# Fitting a minibinder to a zinc metallopeptidase

The surface our binder covers, on a neutral zinc metallopeptidase from Rhodobacterales, has an exposed strand edge, a histidine-rich helix with charged residues nearby, and a hydrophobic patch. The 68-residue minibinder lays a strand, a loop and two helices across it.

Target sequence: MPAPRLPAAHPRPYHGRMTHDPAQATAPDLDLLERLAREAVEGLPDAWRGAASAVLLRVADLPPDEILDEMEIDDPYELTGLYEGIPLTEKSVMDQPMQPDAIWLFRRPILDEWVERGDVTLRELVTHVMIHELAHHFGWSDDDIAAIDPWWE

Starting binder: RPVLPYRRGDHDDLLRMGDQSPAALFLRIMLRDARARIRAGRGSPALEAAARRLEAELERVLERERRQ

The predicted pose of the binder on its target:
Amino acid sequence: MPAPRLPAAHPRPYHGRMTHDPAQATAPDLDLLERLAREAVEGLPDAWRGAASAVLLRVADLPPDEILDEMEIDDPYELTGLYEGIPLTEKSVMDQPMQPDAIWLFRRPILDEWVERGDVTLRELVTHVMIHELAHHFGWSDDDIAAIDPWWE
Amino acid sequence: RPVLPYRRGDHDDLLRMGDQSPAALFLRIMLRDARARIRAGRGSPALEAAARRLEAELERVLERERRQ
């Protein structure tokens, strides 16, 4: 069965918002960012799509303070996305629990960059952030590069 | 935690290429990174072979997209 379609205040049907009428548009939300990111993964070449789909996708309004502190980033709007993950061979068991690799997209920084640029679509920007992080995941080391052949087939 | 950030302005050159498919973008980034490592003296026969495969795949994708 599909997930529940009813949010907390859902007795009313969604009213019609027309995406090509700017006065009726609302700000892009986390669900839209997630959909755009998943569409970018679906557009990858067949050889990489399976492996890319195994990476968790997470969206949030802002980077957590812990991340900003660790990376010494003062302005949260400087971080539009990040790749979170350690190959198993590099991870210390004592440092933290084993976790799947994840890509985070940060809504407010992304929208802020989108507004500042003014000349790219939100789809183009989200696609670039998502694919950039995915590409770096697959190209981290000589050993990772040597293994590319098996995962893209 | 080890992370690979995307900061504002990173890789502006790729955004300036305009509309490109996720496939073409992915392959261009992978190829650029492989070539940068090779030029920096950090190459290997495996990396050079991967770069050639990425080049071939990129050409196939771009040719397919021109026909669409």
């Amino acid at each position: 069965m599909p997930a529940p379609r009813l949010p907390a205040a859902h007795p009313r049907p969604y009213h019609g918002r027309m995406t090509h009428d700017p006065a009726q548009a609302t700000a892009p939300d986390l669900d839209l960012l997630e959909r755009l990111a998943r569409e970018a993964v679906e557009g990858l070449p067949d050889a990489w799509r399976g492996a890319a789909s195994a990476v968790l996708l997470r969206v949030a309004d802002l980077p957590p303070d812990e991340i900003l502190d660790e990376m010494e980033i003062d302005d949260p709007y400087e971080l539009t996305g990040l790749y979170e993950g350690i190959p198993l061979t590099e991870k210390s068991v004592m440092d933290q629990p084993m976790q799947p690799d994840a890509i985070w997209l940060f809504r407010r920084p992304i929208l802020d960059e989108w507004v500042e640029r003014g000349d790219v679509t939100l789809r183009e920007l989200v696609t670039h952030v998502m694919i950039h992080e995915l590409a770096h995941h697959f190209g981290w080391s000589d050993d990772d590069i040597a293994a590319i052949d098996p995962w893209w087939e | 935690r080890p992370v690979l950030p995307y900061r504002r302005g990173d890789h502006d050159d790729l955004l300036r290429m305009g509309d490109q498919s996720p496939a073409a973008l992915f392959l261009r980034i992978m190829l650029r990174d492989a070539r940068a490592r090779i030029r920096a003296g950090r190459g290997s026969p495996a990396l050079e072979a991967a770069a050639r495969r990425l080049e071939a795949e990129l050409e196939r994708v771009l040719e397919r997209e021109r026909r669409q």

Every structure and outcome here is a computed prediction, not a measurement. Each trial makes one or more swaps in the parent sequence, the best binder so far.

## The strand and the loop beyond it

Trial 1. Binder P2 rests against target I86. Would P2→R help or hurt the interaction?

Result: It is predicted to help, and R2 joins the parent sequence. It makes a backbone hydrogen bond with target G85. Arginine has the backbone NH that proline lacks, and may suit a strand better.

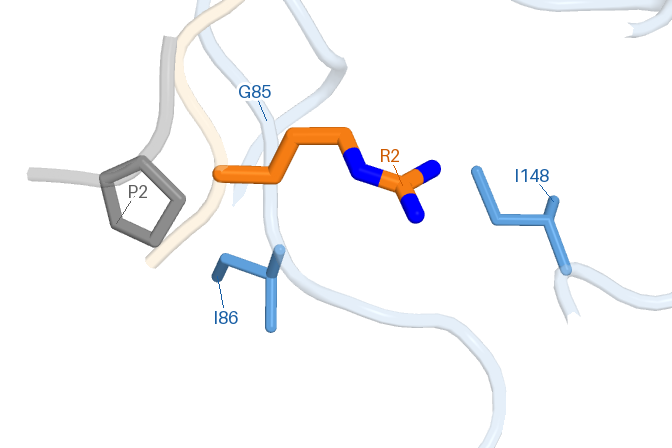
P2→R, with the old side chain gray, the new one orange, and target G85, I86 and I148 blue. Each close-up shows one of several predicted models, with close polar atoms joined by dashes; a bond that most other predictions lack is treated as absent in the text.

Trial 2. Binder D12, in the loop, grazes target H128 and H132. Is the D12→H variant a tighter or a looser binder than its parent?

Result: Looser, as modelled. H12 only brushes target R117. Losing a negative charge near that arginine may be the cost.

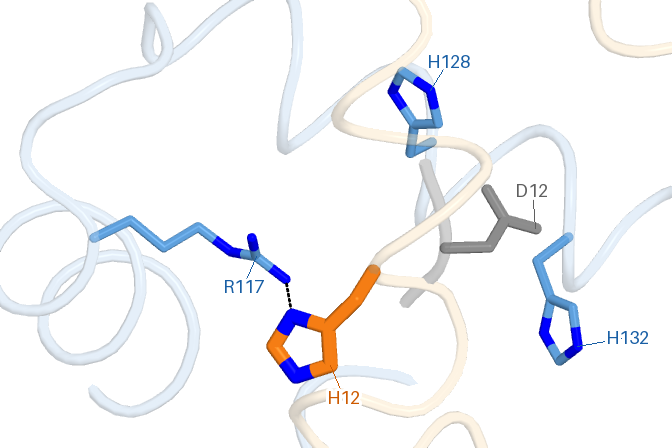
D12→H beside target R117, H128 and H132.

Trial 3. Next door, binder H11 scarcely reaches target R117 and H128. What is your verdict on H11→Y: a help, a hindrance, or neither?

Result: A predicted help, and we keep it. Y11 lies against target R117, V120 and H128 and hydrogen-bonds to E124. The longer aromatic side chain probably fills space that histidine leaves open.

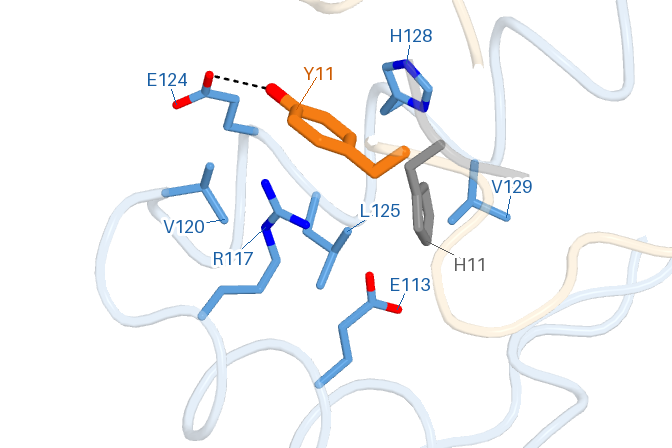
H11→Y among target R117, V120, E124 and H128.

## The strand and the helices

Trial 4. Binder R1 forms salt bridges with target E70 and E84, while binder R7 leans on target I73. Would R1→W + R7→K outcompete the parent sequence?

Result: No, it is expected to lose. W1 still touches target E84 and K7 still touches I73, but the salt bridges are gone. That may explain the loss, though neither swap is tested alone.

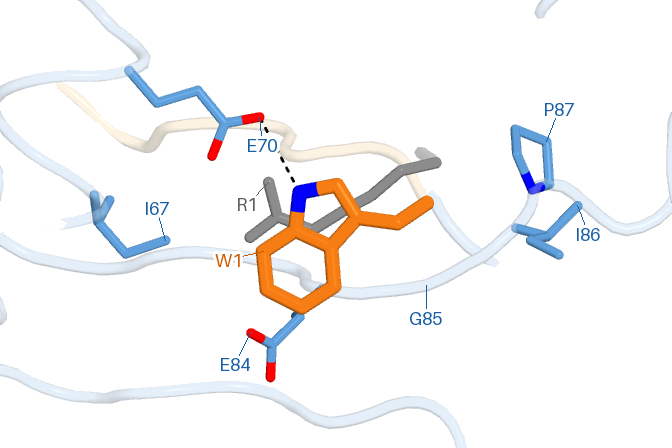
R1→W near target E70 and E84.

Trial 5. On the binder's first helix, R37 hydrogen-bonds to the backbone of target G139 and W140, touches S141 and pairs with D142. Does R37→A improve binding, or is it a liability?

Result: It is a predicted liability. A37 has no lasting contact, presumably because a methyl group supplies neither the reach nor the charge this target loop favors.

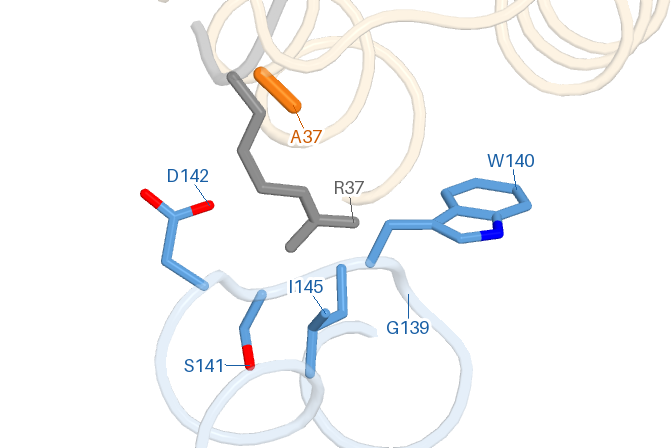
R37→A opposite target G139, W140, S141 and D142.

Trial 6. Binder L4 pairs its backbone with target Y83 and nestles among Y83, H136, H137 and W140. Would L4→Y help or hurt?

Result: It hurts badly in the prediction. Y4 keeps the backbone pairing but loses target H137 and W140, and binder L15 loses its backbone hydrogen bonds to target H128 and H132. The ring may unsettle the fit beyond its own site in this parent.

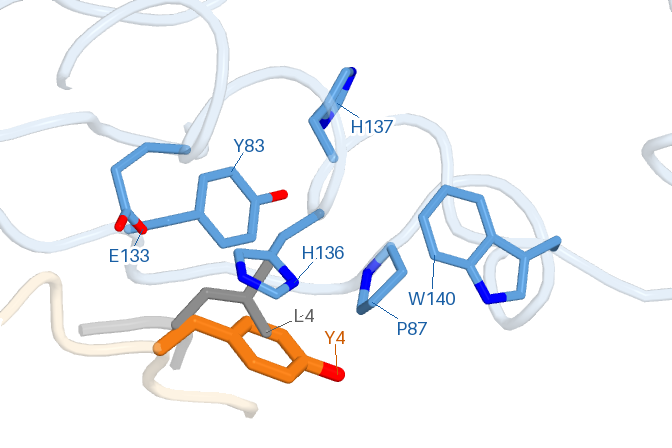
L4→Y with target Y83, H136, H137 and W140.

Trial 7. Binder R2 now hydrogen-bonds to target G85 and H137, touches W140 and forms a salt bridge with D144. Is the R2→P variant tighter or looser?

Result: Far looser, by prediction. P2 settles against target G85 and I86 and retains the G85 backbone bond, so that bond alone cannot explain the preference for arginine. The lost side-chain contacts may contribute.

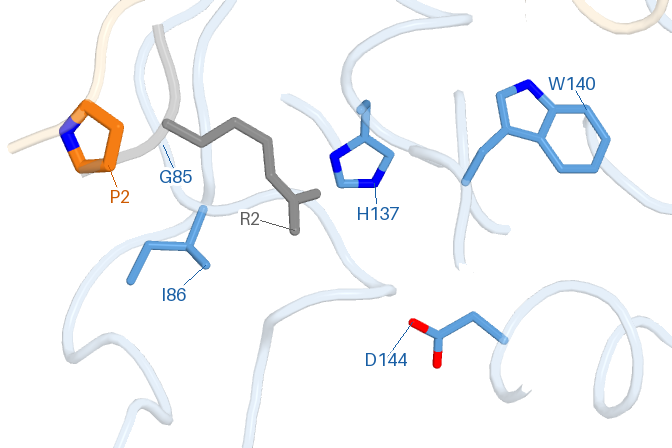
R2→P with target G85, I86, H137, W140 and D144.

Trial 8. On the binder's second helix, R53 just skims target W152. Is R53→Y a help, a hindrance, or neither?

Result: A predicted hindrance. Y53 gains contact with target W48, while binder A50 parts from target I145. These contacts do not clearly explain the decline.

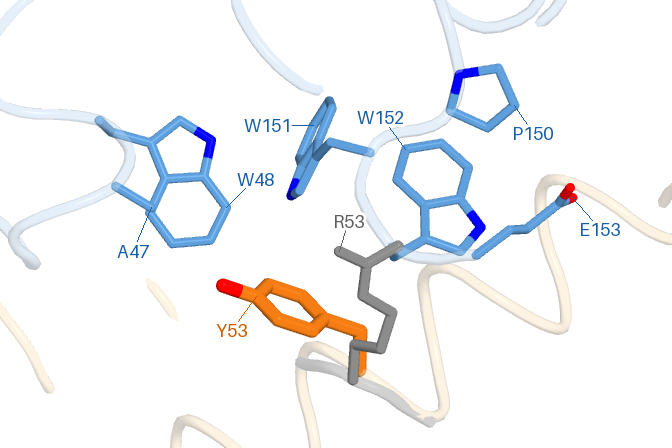
R53→Y near target W48, W151 and W152.

Trial 9. Binder V3 touches target M71 and L82, and binder L4 still sits among target Y83, H136, H137 and W140. Would V3→I + L4→Y outcompete the parent sequence?

Result: No, it is predicted to lose. I3 keeps only target M71, and Y4 again gives up target H137 and W140. The setback is smaller than with L4→Y alone, so isoleucine may partly compensate.

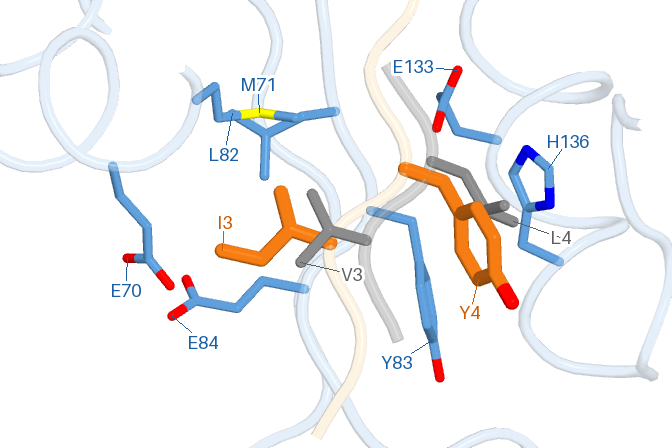
V3→I + L4→Y beside target M71, L82, Y83 and H136.

Trial 10. Binder M30, on the first helix, tucks against target W48, A135 and F138. Does M30→Y improve binding, or is it a liability?

Result: A severe liability, as computed. Y30 keeps target W48 but trades A135 and F138 for W140 and I148. A rigid ring probably cannot follow this hydrophobic surface as flexible methionine does.

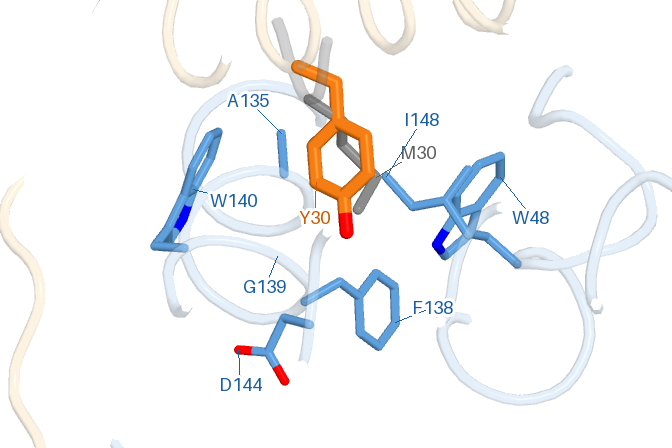
M30→Y among target W48, A135, F138, W140 and I148.

## Along the target's histidine-rich helix

Trial 11. Binder L15 hydrogen-bonds through its backbone to target H128 and H132. Would L15→F help or hurt?

Result: It is predicted to hurt. F15 contacts target R117, V120, L125 and H128, but those backbone bonds disappear, as does the hydrogen bond from binder Y6 to target H128. Seating the ring seems to displace the loop.

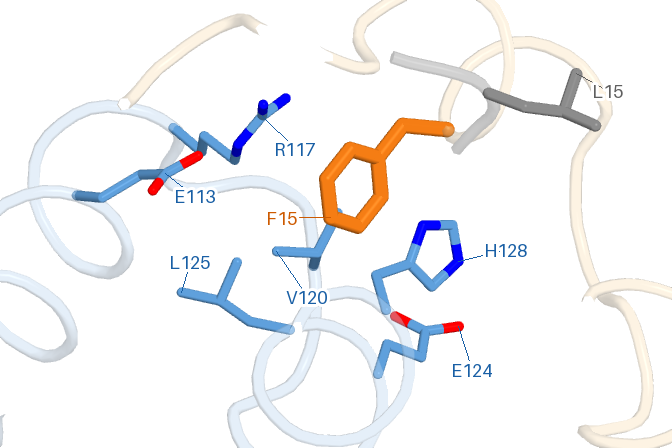
L15→F near target R117, V120, L125 and H128, with the old binder laid onto the new pose.

Trial 12. Binder Y6 pairs with the backbone of target T80 and G81, lies against H128, V129 and H132, and hydrogen-bonds to H128. Is the Y6→L variant tighter or looser?

Result: Looser, in the model. L6 preserves the strand pairing but loses target H128. Reaching that histidine likely takes tyrosine's length and hydroxyl.

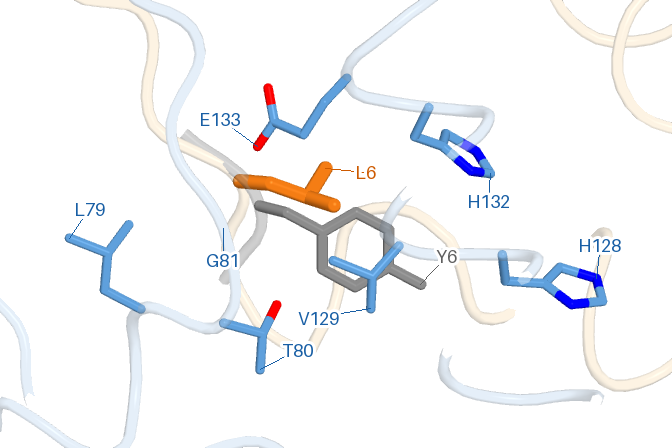
Y6→L with target T80, G81, H128, V129 and H132.

Trial 13. Binder L4 contacts target Y83, H136, H137 and W140, while the backbone of binder L15 holds target H128 and H132. Your verdict on L4→Y + L15→M: a help, a hindrance, or neither?

Result: A predicted help, and both swaps enter the parent sequence. Y4 touches target Y83 and H136, M15 keeps the loop's backbone bonds, and binder M30, A34 and R37 gain contact with target W140. This variant differs from trial 6 only at position 15, so methionine makes the difference when Y4 is present, perhaps by letting the loop stay seated. Its effect without Y4 is untested.

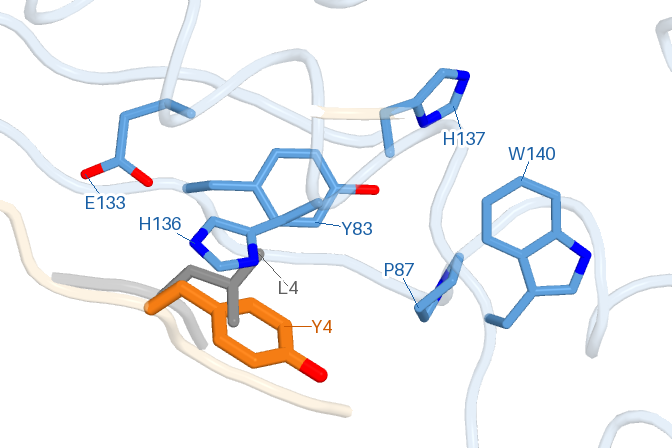
L4→Y beside target Y83, H136, H137 and W140.

## The hydrophobic patch, the rim and the strand edge

Trial 14. Binder P22, early in the first helix, sits on target G43, T127 and I131. Would P22→S outcompete the parent sequence?

Result: No, it is expected to lose heavily. S22 retains only target I131, and binder M15 loses its bonds to target H128 and H132. Proline probably supplies both a nonpolar surface and rigidity that steadies the preceding loop.

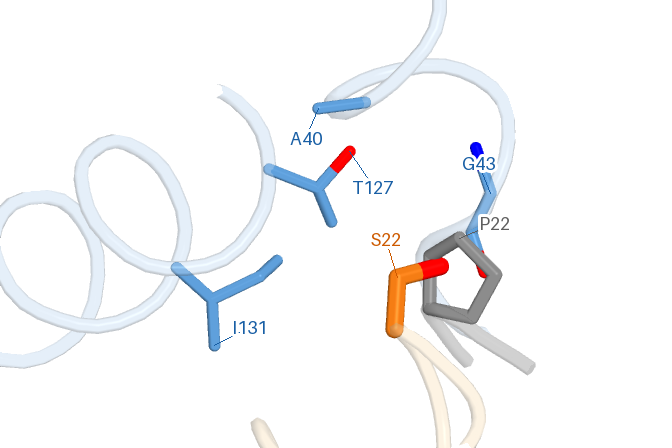
P22→S against target G43, T127 and I131.

Trial 15. Binder Y4 pairs with target Y83 and rests against Y83 and H136. Does Y4→I improve binding, or is it a liability?

Result: A liability, as modelled. I4 adds contacts with target E133 and H137, yet binder A34 leaves target W140 and binder R53 loses a hydrogen bond to target W152. With M15 present, tyrosine may support a better placement of the helices.

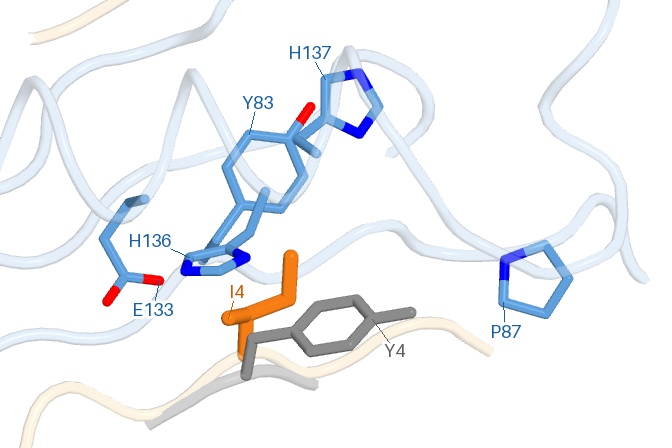
Y4→I with target Y83, E133, H136 and H137.

Trial 16. Binder R42, between the helices, forms a salt bridge with target D142. Would R42→H help or hurt?

Result: Neither, really; predicted binding is about the same, and R42 stays. H42 only brushes target D144. The bridge seems dispensable, perhaps because binder R37 also pairs with D142.

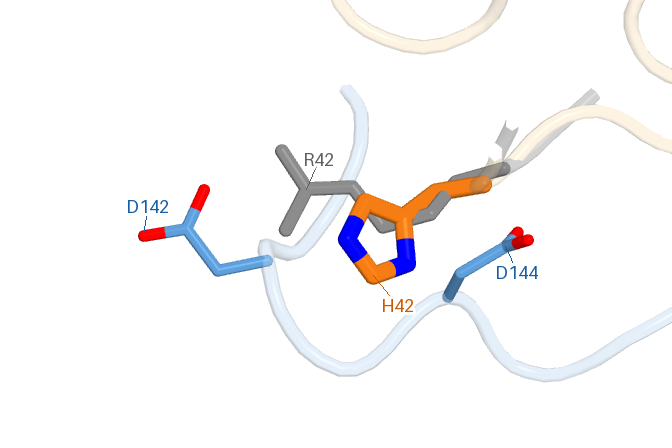
R42→H near target D142 and D144.

Trial 17. Through their backbones, binder R2 bonds to target G85, and binder M15 to target H128 and H132. Is the R2→P + M15→L variant tighter or looser than its parent?

Result: Much looser, by prediction. P2 keeps the G85 bond and touches target I86. L15 lies against target R117, V120 and H128 but lacks the H132 bond. Earlier trials suggest that both swaps cost something, though this one cannot divide the blame.

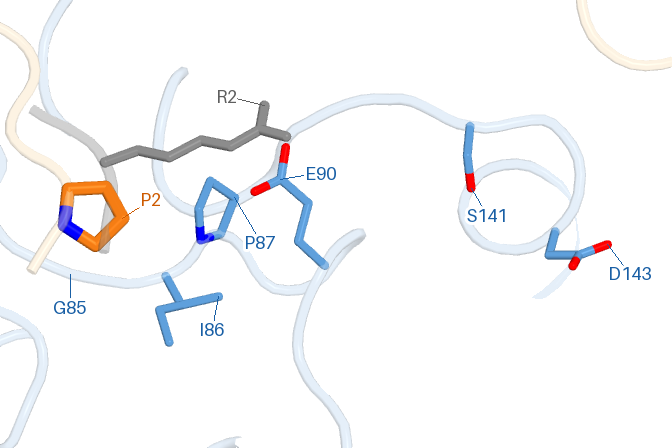
R2→P beside target G85, I86 and P87.

## The whole interface

The best design comes from trial 13 and carries P2→R + L4→Y + H11→Y + L15→M. It is predicted to bind far better than the start, with a confidently modelled interface.

Final binder: RRVYPYRRGDYDDLMRMGDQSPAALFLRIMLRDARARIRAGRGSPALEAAARRLEAELERVLERERRQ

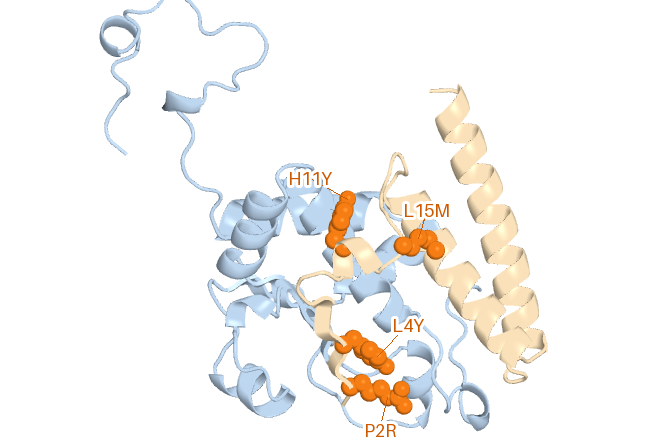
The final complex, with the target pale blue, the binder pale orange, and side chains that differ from the start as orange spheres.

So what does this target want? The predictions favor a binder strand paired through positions 2, 4 and 6 with target G85, Y83, G81 and T80. They prefer arginine to proline at binder position 2, and tyrosines at 6 and 11 that reach target H128. Positions 4 and 15 are best chosen together: tyrosine at 4 is favored with methionine at 15, but not with leucine.

On the binder's first helix, they favor proline at 22 and flexible methionine at 30 against the hydrophobic patch, with arginine at 37 facing target D142. They discourage shortening R37, putting histidine in place of D12, and adding the aromatic rings tried at 15, 30 and 53, where new contacts come at the expense of existing ones.